Antibody Fv variants against a HicB family protein

The site on this target, a HicB family toxin-antitoxin system protein from Actinomycetes, posed a problem of mixed chemistry. Hydrophobic and acidic side chains lay close together on a helix, beside strands and loops bearing further nonpolar groups and several arginines. An antibody had to cover the greasy patches while leaving the nearby charges either paired or in water.

Target sequence: MVEEVKTYHAEVTRDGRFWLIRVREIDRSTQALRYKDVVTMANELIEIMDGVKEDEYDLHLEVHLPSSVKDHQARAEVLREEAQRKQAEAAAEHRAAVQELLALGVSQREAGEVLGMSFQRVSQLAKSS

Starting Fv: VH: QVQLQESGPGLVKPSETLSLTCTVSGFPFRLYFYHWVRQAPGKGLEWLGVISYFESTDYNTPFTSRLTISVDTSKNQFSLKLSSVTAADTAVYYCAREDLTPLDHWGQGTLVTVSS VL: EIVLTQSPDFQSVTPKEKVTITCRASQSIGKRLHWYQQKPDQSPKLLIKHATELFSGIPSRFSGSGSGTDFTLTINSLEAEDAATYYCQQSSSDPLTFGQGTKLEIK

Folding the sequences together gives this model.
Amino acid sequence: MVEEVKTYHAEVTRDGRFWLIRVREIDRSTQALRYKDVVTMANELIEIMDGVKEDEYDLHLEVHLPSSVKDHQARAEVLREEAQRKQAEAAAEHRAAVQELLALGVSQREAGEVLGMSFQRVSQLAKSS
Amino acid sequence: QVQLQESGPGLVKPSETLSLTCTVSGFPFRLYFYHWVRQAPGKGLEWLGVISYFESTDYNTPFTSRLTISVDTSKNQFSLKLSSVTAADTAVYYCAREDLTPLDHWGQGTLVTVSS
Amino acid sequence: EIVLTQSPDFQSVTPKEKVTITCRASQSIGKRLHWYQQKPDQSPKLLIKHATELFSGIPSRFSGSGSGTDFTLTINSLEAEDAATYYCQQSSSDPLTFGQGTKLEIK
């Protein structure tokens, strides 16, 4: 039988020179000078205040970023998605070029030479839908 | 009752190492950060550095080559070593506890005089 | 490094008067400014945290205001025991820095 363990929720924000750590279930905050120390300090707060050991609870960590950081992350994702779409369009145009040459009676080997592709790549593009 | 108490020699010879210890009580040692601040006679307050119980440190720039702050969690103590002292290091040295940025409790301070 | 400039450096005041001490930061620090009182031969004592929050046990005649670069400590009705040097301190970035101090004396 698995015993239920308590979950603690730590909300982490940058507050000037340190990371502020607020644990919802405990009426007290703590801090870390370095981001790598956030989990350690959250665990210390929980264990000292509630008298528990690390294997007796779960910790859920949520880092709250400034809106400007979130804006940069969102813009980077849009650009990544655009790059993926452009790659897919280029691949579709390559397939279309191979298929048109084959429809004109050009062999797969000659199509590779004309388009600057390997014979193996031309064969793959010729077989796709 | 939150208490901080500095201890160590009040007189140090030039070129030697100044060594102080702060003993704390009345609160969970591992939840706070610990600072050293000094005040030369008739002058303002000068921050020296900070340490956590797991020895994460940060030092004021002029002191990075001479200053070591250390901690002994088993004794609820943190310590200061300032090497190669001169008369300019004569000051009252305070230890202090940081609670979410302000230094909310200070020791009484100890005068350290650097003299031949 | 963030420089804190206090004004005035010194003030001689009569009991019951309102006293205002200012602190200007060389760059914006939000509300990461704290005020301390230091009486002769004593250690500093926290008065105001986070620009405006009165520390536990501090008399209500003390108040703090400001945000960004301009901060004020006010003593609304000066008592004789308020004769001390007052320091502002920023916690926005390392190194932690203090203002040069404002000394209040009683006439």
């Amino acid at each position: 039988m698995v015993e239920e363990v308590k979950t603690y929720h730590a909300e982490v924000t940058r507050d000037g020179r340190f990371w502020l750590i607020r644990v919802r279930e405990i009426d007290r905050s703590t801090q870390a000078l370095r981001y790598k120390d956030v989990v350690t300090m959250a665990n210390e707060l929980i264990e000292i205040m509630d008298g528990v050991k690390e294997d007796e609870y779960d910790l859920h960590l949520e880092v709250h970023l400034p809106s400007s950081v979130k804006d940069h992350q969102a813009r980077a994702e849009v650009l990544r998605e655009e790059a993926q779409r452009k790659q897919a369009e280029a691949a579709a145009e390559h397939r279309a070029a191979v298929q048109e040459l084959l429809a004109l009676g050009v062999s797969q080997r000659e199509a590779g030479e004309v388009l600057g592709m390997s014979f193996q790549r031309v064969s793959q593009l010729a077989k796709s839908s | 009752q939150v208490q901080l108490q500095e201890s160590g020699p009040g007189l140090v010879k030039p070129s030697e190492t100044l060594s102080l210890t702060c003993t704390v009580s009345g609160f969970p040692f591992r939840l706070y950060f610990y600072h050293w601040v000094r005040q030369a006679p008739g002058k303002g307050l000068e921050w020296l550095g900070v340490i956590s119980y797991f020895e994460s440190t940060d030092y004021n720039t002029p002191f990075t080559s001479r200053l070591t702050i250390s901690v002994d969690t088993s004794k609820n103590q943190f310590s200061l070593k300032l090497s190669s002292v001169t008369a300019a290091d004569t000051a009252v040295y305070y230890c202090a506890r940081e609670d979410l940025t302000p230094l909310d409790h200070w020791g009484q301070g100890t005068l350290v005089t650097v003299s031949s | 490094e963030i420089v804190l400039t206090q004004s005035p450096d010194f003030q001689s005041v009569t009991p019951k008067e309102k006293v205002t001490i200012t602190c200007r930061a060389s760059q914006s620090i939000g509300k990461r400014l704290h005020w301390y009182q230091q009486k002769p031969d004593q250690s500093p004592k926290l008065l105001i945290k986070h620009a405006t929050e009165l520390f536990s046990g501090i008399p209500s005649r003390f108040s703090g205001s400001g945000s960004g670069t301009d901060f004020t400590l006010t003593i609304n009705s000066l008592e004789a025991e308020d004769a001390a040097t007052y320091y502002c301190q920023q916690s926005s970035s390392d190194p932690l820095t203090f203002g040069q101090g404002t000394k209040l004396e009683i006439k």

All effects on binding described here are predictions, judged from the score a model gave each computed structure, and nothing was measured. Numbering is sequential along each chain, and antibody residues are labelled heavy or light. Each variant was made from and compared with the working design, the best one up to that point.

Heavy R30E, in CDR-H1, was inferior to the starting design by the score. The arginine had lain against target E44 and formed a salt bridge with it. The variant could not be placed reliably, but exchanging that partner for a like charge probably introduced repulsion.

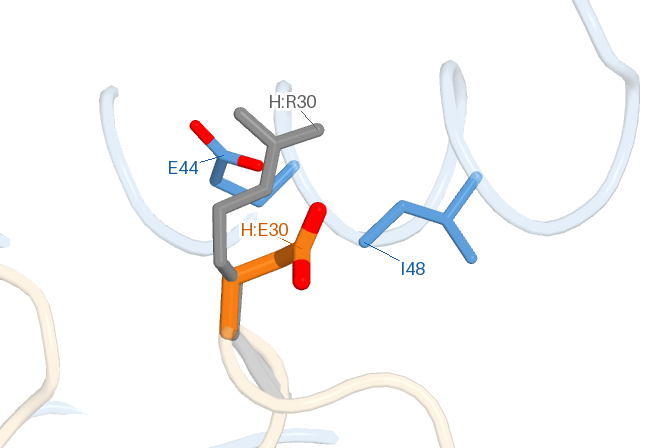
Heavy R30E is overlaid on the earlier design's pose, with the old side chain gray, the new one orange, and target E44 and I48 blue. These views use one predicted model apiece and draw its polar contacts as dashes; the description keeps to bonds found in a majority of the models.

Heavy L31Y, at the next position, scored as far inferior. The leucine had rested on target L45 and I48, a hydrophobic patch on the helix. A larger ring with a polar tip may have fitted poorly there, although the model gave no dependable structure to confirm this.

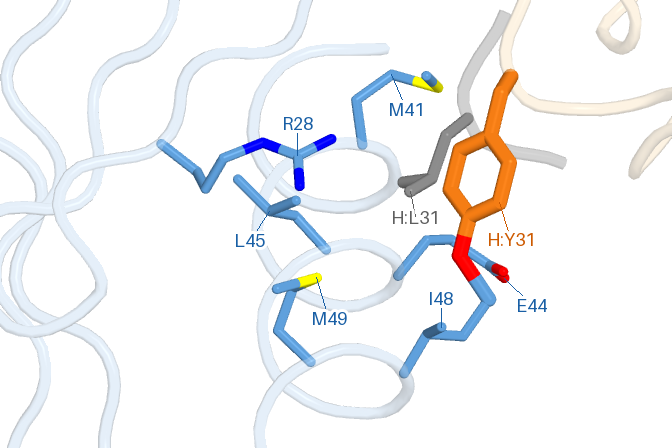
Heavy L31Y is shown with target R28, M41, E44, L45, I48 and M49.

The variant heavy L100F/light S91P, which altered both CDR3 loops, was also far inferior by the score. Heavy L100 had lain along target strand residues S29, T30 and Q31, with a backbone hydrogen bond to Q31, while light S91 had only grazed target R17. The new geometry was uncertain. The ring could have crowded the strand, or the proline could have distorted its own loop.

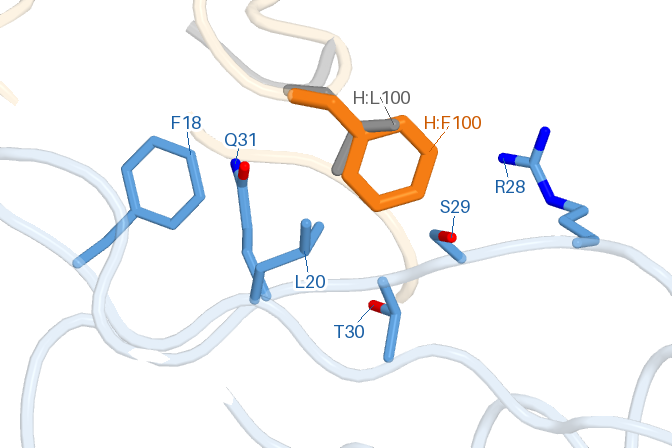
Heavy L100F is shown with target F18, L20, R28, S29, T30 and Q31.

Heavy L31V/Y32W gave an inferior score. It shortened the side chain that covered target L45 and I48 and replaced a tyrosine that hydrogen-bonded to target R28. Either change could have been costly, and without a trustworthy pose neither could be singled out.

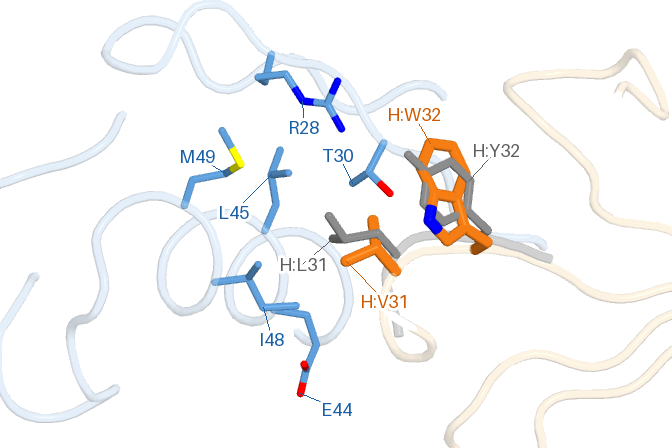
Heavy L31V/Y32W is shown with target R28, T30, E44, L45, I48 and M49.

Light R32Y, in CDR-L1, left the score about level. Arginine had contacted target D15 and G16 and formed a salt bridge with D15. Tyrosine covered the same residues and hydrogen-bonded to D15 and the G16 backbone, suggesting that neutral polar contacts could stand in for the charge pair. The starting Fv remained the working design.

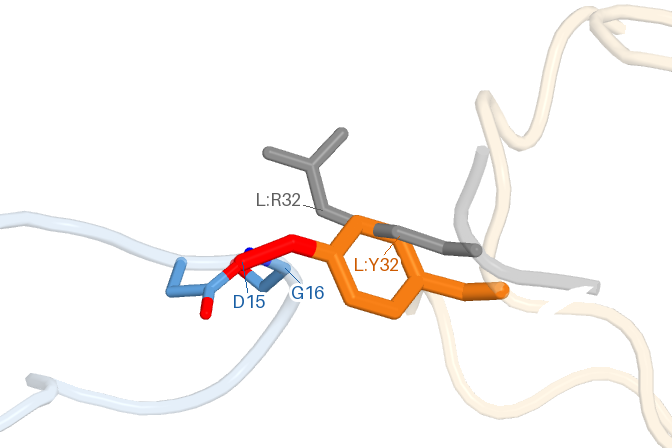
Light R32Y is shown with target D15 and G16.

Heavy F54L/light S93Q was far superior by the score. In CDR-H2, leucine met the same target residues as phenylalanine had, D37, T40 and M41, while light position 93 stayed at the fringe of target R17. New packing appeared between heavy L31 and target E44, heavy Y53 and target M41, and heavy S56 and target L33, though heavy E98 lost its hydrogen bond to target Q31. The smaller leucine may have let the heavy chain settle against the helix, but neither mutation was tested alone. Both entered the working design.

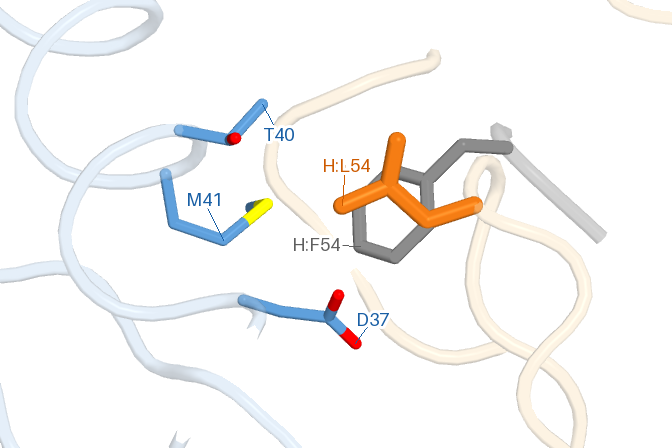
Heavy F54L is shown with target D37, T40 and M41.

Against this new working design, heavy F33D scored as inferior. The CDR-H1 phenylalanine had touched target F18, Q31, A32 and L33. Aspartate kept only Q31 and L33, adding a hydrogen bond to Q31. Heavy L31 also gained a backbone hydrogen bond to target T30, and heavy E98 reached target F18. These gains apparently did not repay the cost of putting a charge in largely nonpolar surroundings.

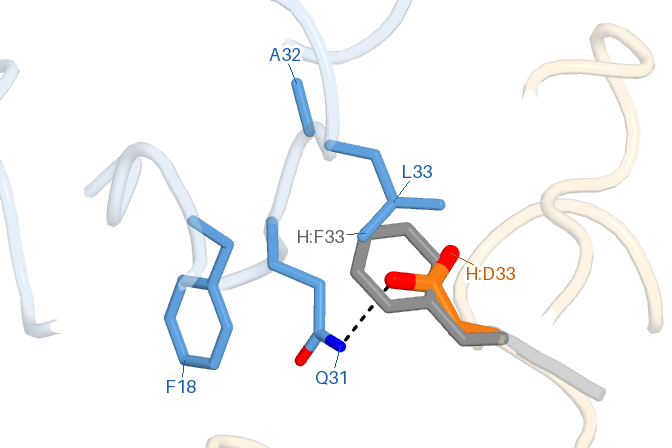
Heavy F33D is shown with target F18, Q31, A32 and L33.

The score for heavy L54Y/light S92T was inferior as well. Tyrosine kept target T40 and M41 but left D37 and hydrogen-bonded to E44. Its neighbour, heavy Y53, lost its own bond to target E44 and its packing on M41 and E44, so the two rings may have competed for the helix. Heavy E98 gained a backbone hydrogen bond to target Q31, and light position 92 remained marginal to target G16 and R17.

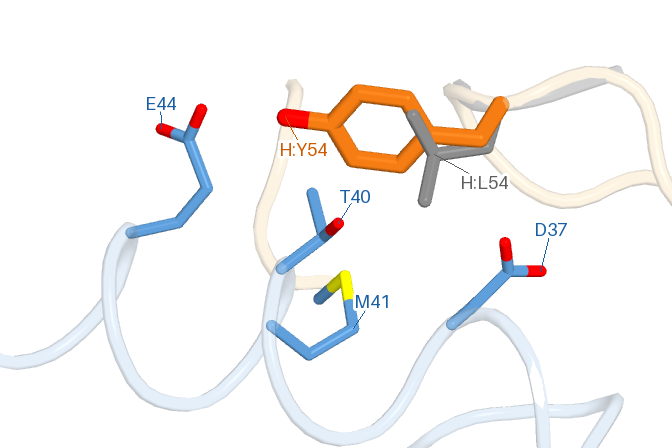
Heavy L54Y is shown with target D37, T40, M41 and E44.

Heavy L100D/light S92F came out far inferior by the score. Aspartate gave up the leucine's packing along target S29 to Q31 and its backbone hydrogen bond, retaining only a faint contact with Q31. The light chain phenylalanine engaged the target no more than serine had. A salt bridge from heavy D58 to target R34 and the packing of light R32 on target G16 also disappeared. Losing hold of the strand was the likelier cause, though it was not isolated.

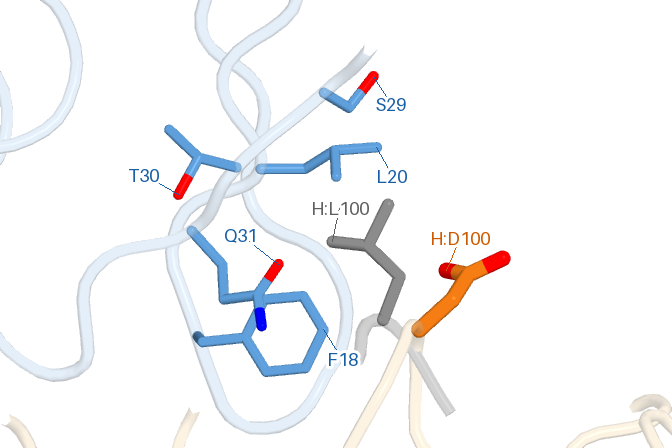
Heavy L100D is shown with target F18, L20, S29, T30 and Q31.

With heavy E98D/light R32H, the score was essentially unchanged. The shorter CDR-H3 acid traded a salt bridge with target R17 for hydrogen bonds to target Q31, and heavy D58 paired with R17 instead. Histidine held target D15 through a hydrogen bond in place of a salt bridge. Heavy F33 lost its packing on target F18, as did heavy Y53 on target E44. The exchanges seemed to balance, and neither mutation was kept.

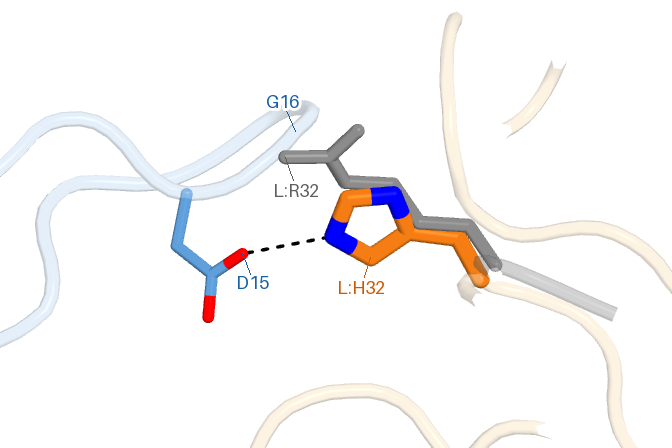
Light R32H is shown with target D15 and G16.

Light R32M/D94I was inferior by the score. Both positions lost salt bridges: methionine scarcely reached target D15, and isoleucine, in CDR-L3, lay against target R17 without offsetting its charge. This target loop appeared to prefer polar partners, although each mutation's share was unknown.

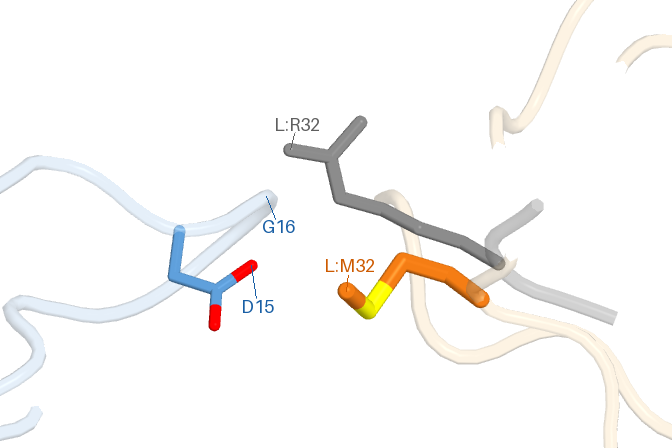
Light R32M is shown with target D15 and G16.

Heavy F33L earned a superior score and was carried forward. Leucine kept contact with target Q31 and L33 while releasing F18 and A32, and heavy L31 gained backbone hydrogen bonds to target T30 and Q31. A smaller side chain plausibly let CDR-H1 approach the strand. Aspartate had allowed one of those bonds too, but leucine did so without bringing in a charge.

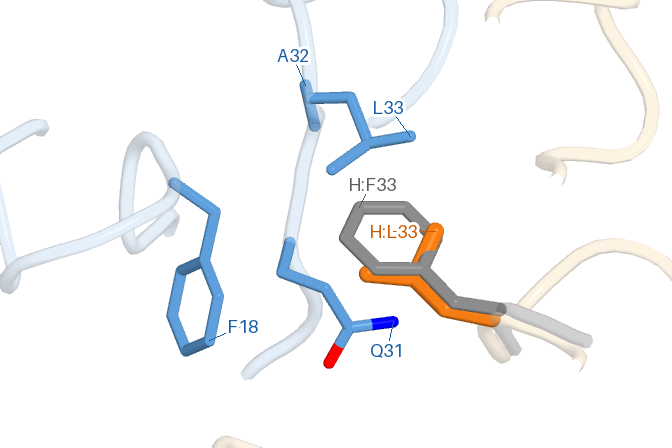
Heavy F33L is shown with target F18, Q31, A32 and L33.

Light S92N scored on a par with the updated working design and was not retained. Asparagine, like serine, only brushed target G16 and R17, consistent with a side chain that contributed little.

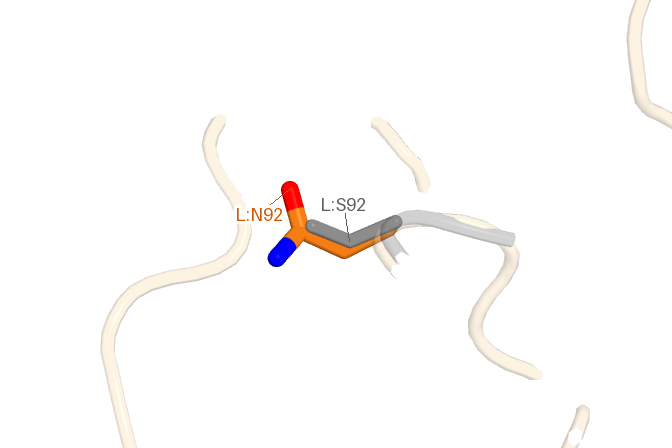
Light S92N is shown with no target residue close enough to be drawn.

Light D94E likewise made no appreciable difference to the score. Glutamate preserved the salt bridge with target R17, suggesting that the exact length of the acid mattered little. The working design kept aspartate.

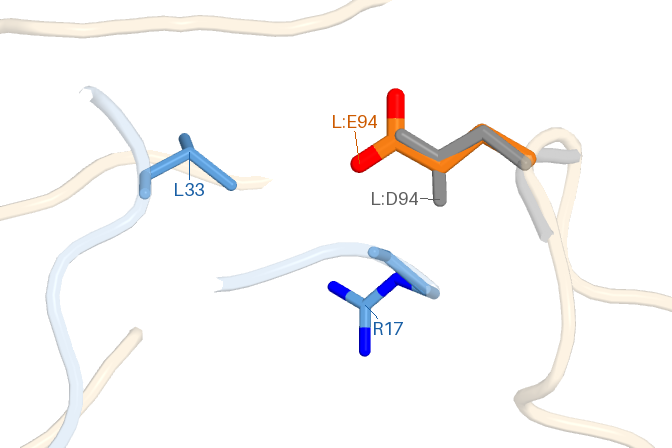
Light D94E is shown with target R17 and L33.

By the score, heavy Y53H/T101G was superior, and it became the working design. Histidine retained the tyrosine's contact with target M41 and hydrogen bond to E44, though it no longer packed on E44. Glycine largely gave up the threonine's contact with target F18, which heavy L100 now reached. Heavy E98 regained its hydrogen bond to target Q31, and light S92 bonded backbone to backbone with target R17. In exchange, heavy R30 lost its salt bridge to target E44, and heavy L31 lost its E44 contact and its backbone bond to target Q31. Glycine may have let CDR-H3 sit more favorably, but the gain could be assigned only to the pair.

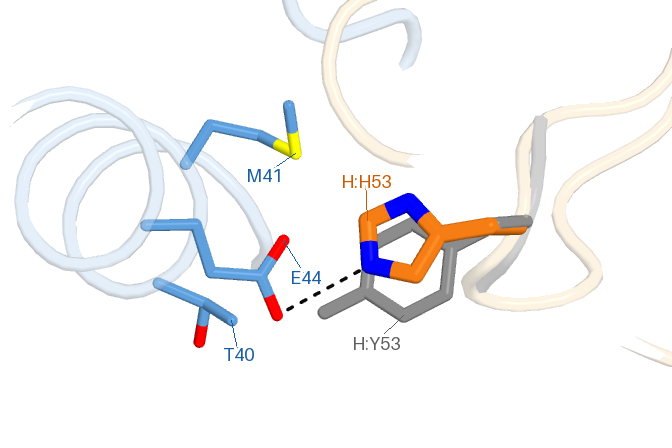
Heavy Y53H is shown with target T40, M41 and E44.

Heavy L33W/light R32H received an inferior score. Tryptophan added contacts with target R17, F18 and A32, while histidine hydrogen-bonded to target D15 and left G16. Among other shifts, heavy R30 recovered its salt bridge with target E44, but heavy L31 lost its backbone bond to target T30 and heavy V50 came away from target L33. Since light R32H had been tolerated in another pairing, the likelier explanation was that the bulky indole held CDR-H1 off the strand.

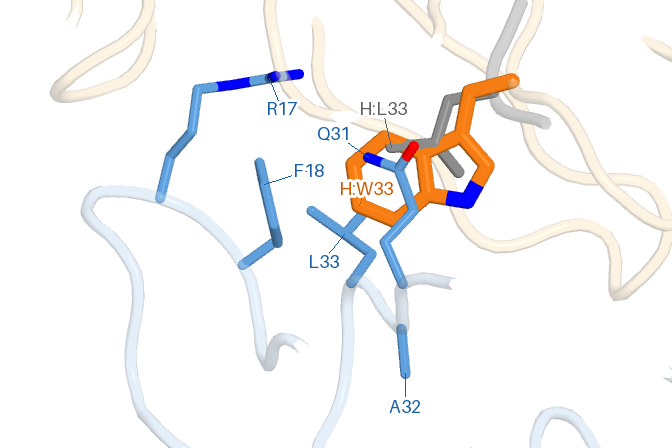
Heavy L33W is shown with target R17, F18, Q31, A32 and L33.

The best design overall carried heavy F33L/Y53H/F54L/T101G and light S93Q. It was far superior to the starting Fv by the score, and its interface was predicted with confidence.

Final Fv: VH: QVQLQESGPGLVKPSETLSLTCTVSGFPFRLYLYHWVRQAPGKGLEWLGVISHLESTDYNTPFTSRLTISVDTSKNQFSLKLSSVTAADTAVYYCAREDLGPLDHWGQGTLVTVSS VL: EIVLTQSPDFQSVTPKEKVTITCRASQSIGKRLHWYQQKPDQSPKLLIKHATELFSGIPSRFSGSGSGTDFTLTINSLEAEDAATYYCQQSSQDPLTFGQGTKLEIK

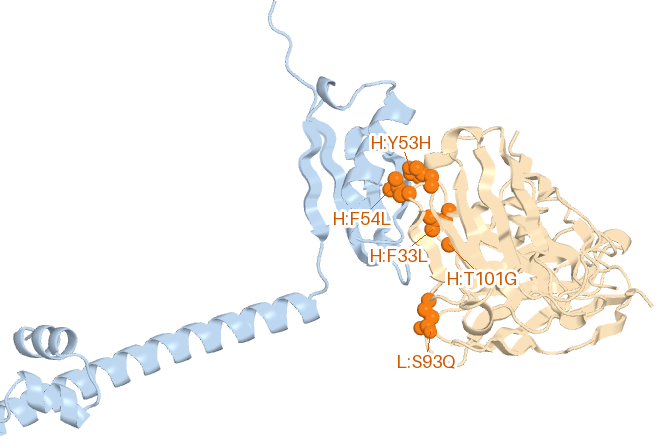
The final complex is shown with the target pale blue, the antibody pale orange, and side chains that differ from the start as orange spheres.

Taken together, the predictions favored medium-sized aliphatic side chains at the core of the interface: heavy L31 on target L45 and I48, heavy L33 on target Q31 and L33, heavy L54 on target D37, T40 and M41, and heavy L100 along the target strand at T30 and Q31. Around that core they favored polar partners, namely a hydrogen bond from heavy position 53 to target E44, a donor at light position 32 for target D15, and an acid of either length at light position 94 for target R17. Histidine at heavy 53 was favored together with glycine at heavy 101. The changes to avoid, several tested only in pairs, were acids at heavy 30, 33 or 100, aromatic rings in place of the core leucines, and nonpolar replacements for both light chain salt bridges at once.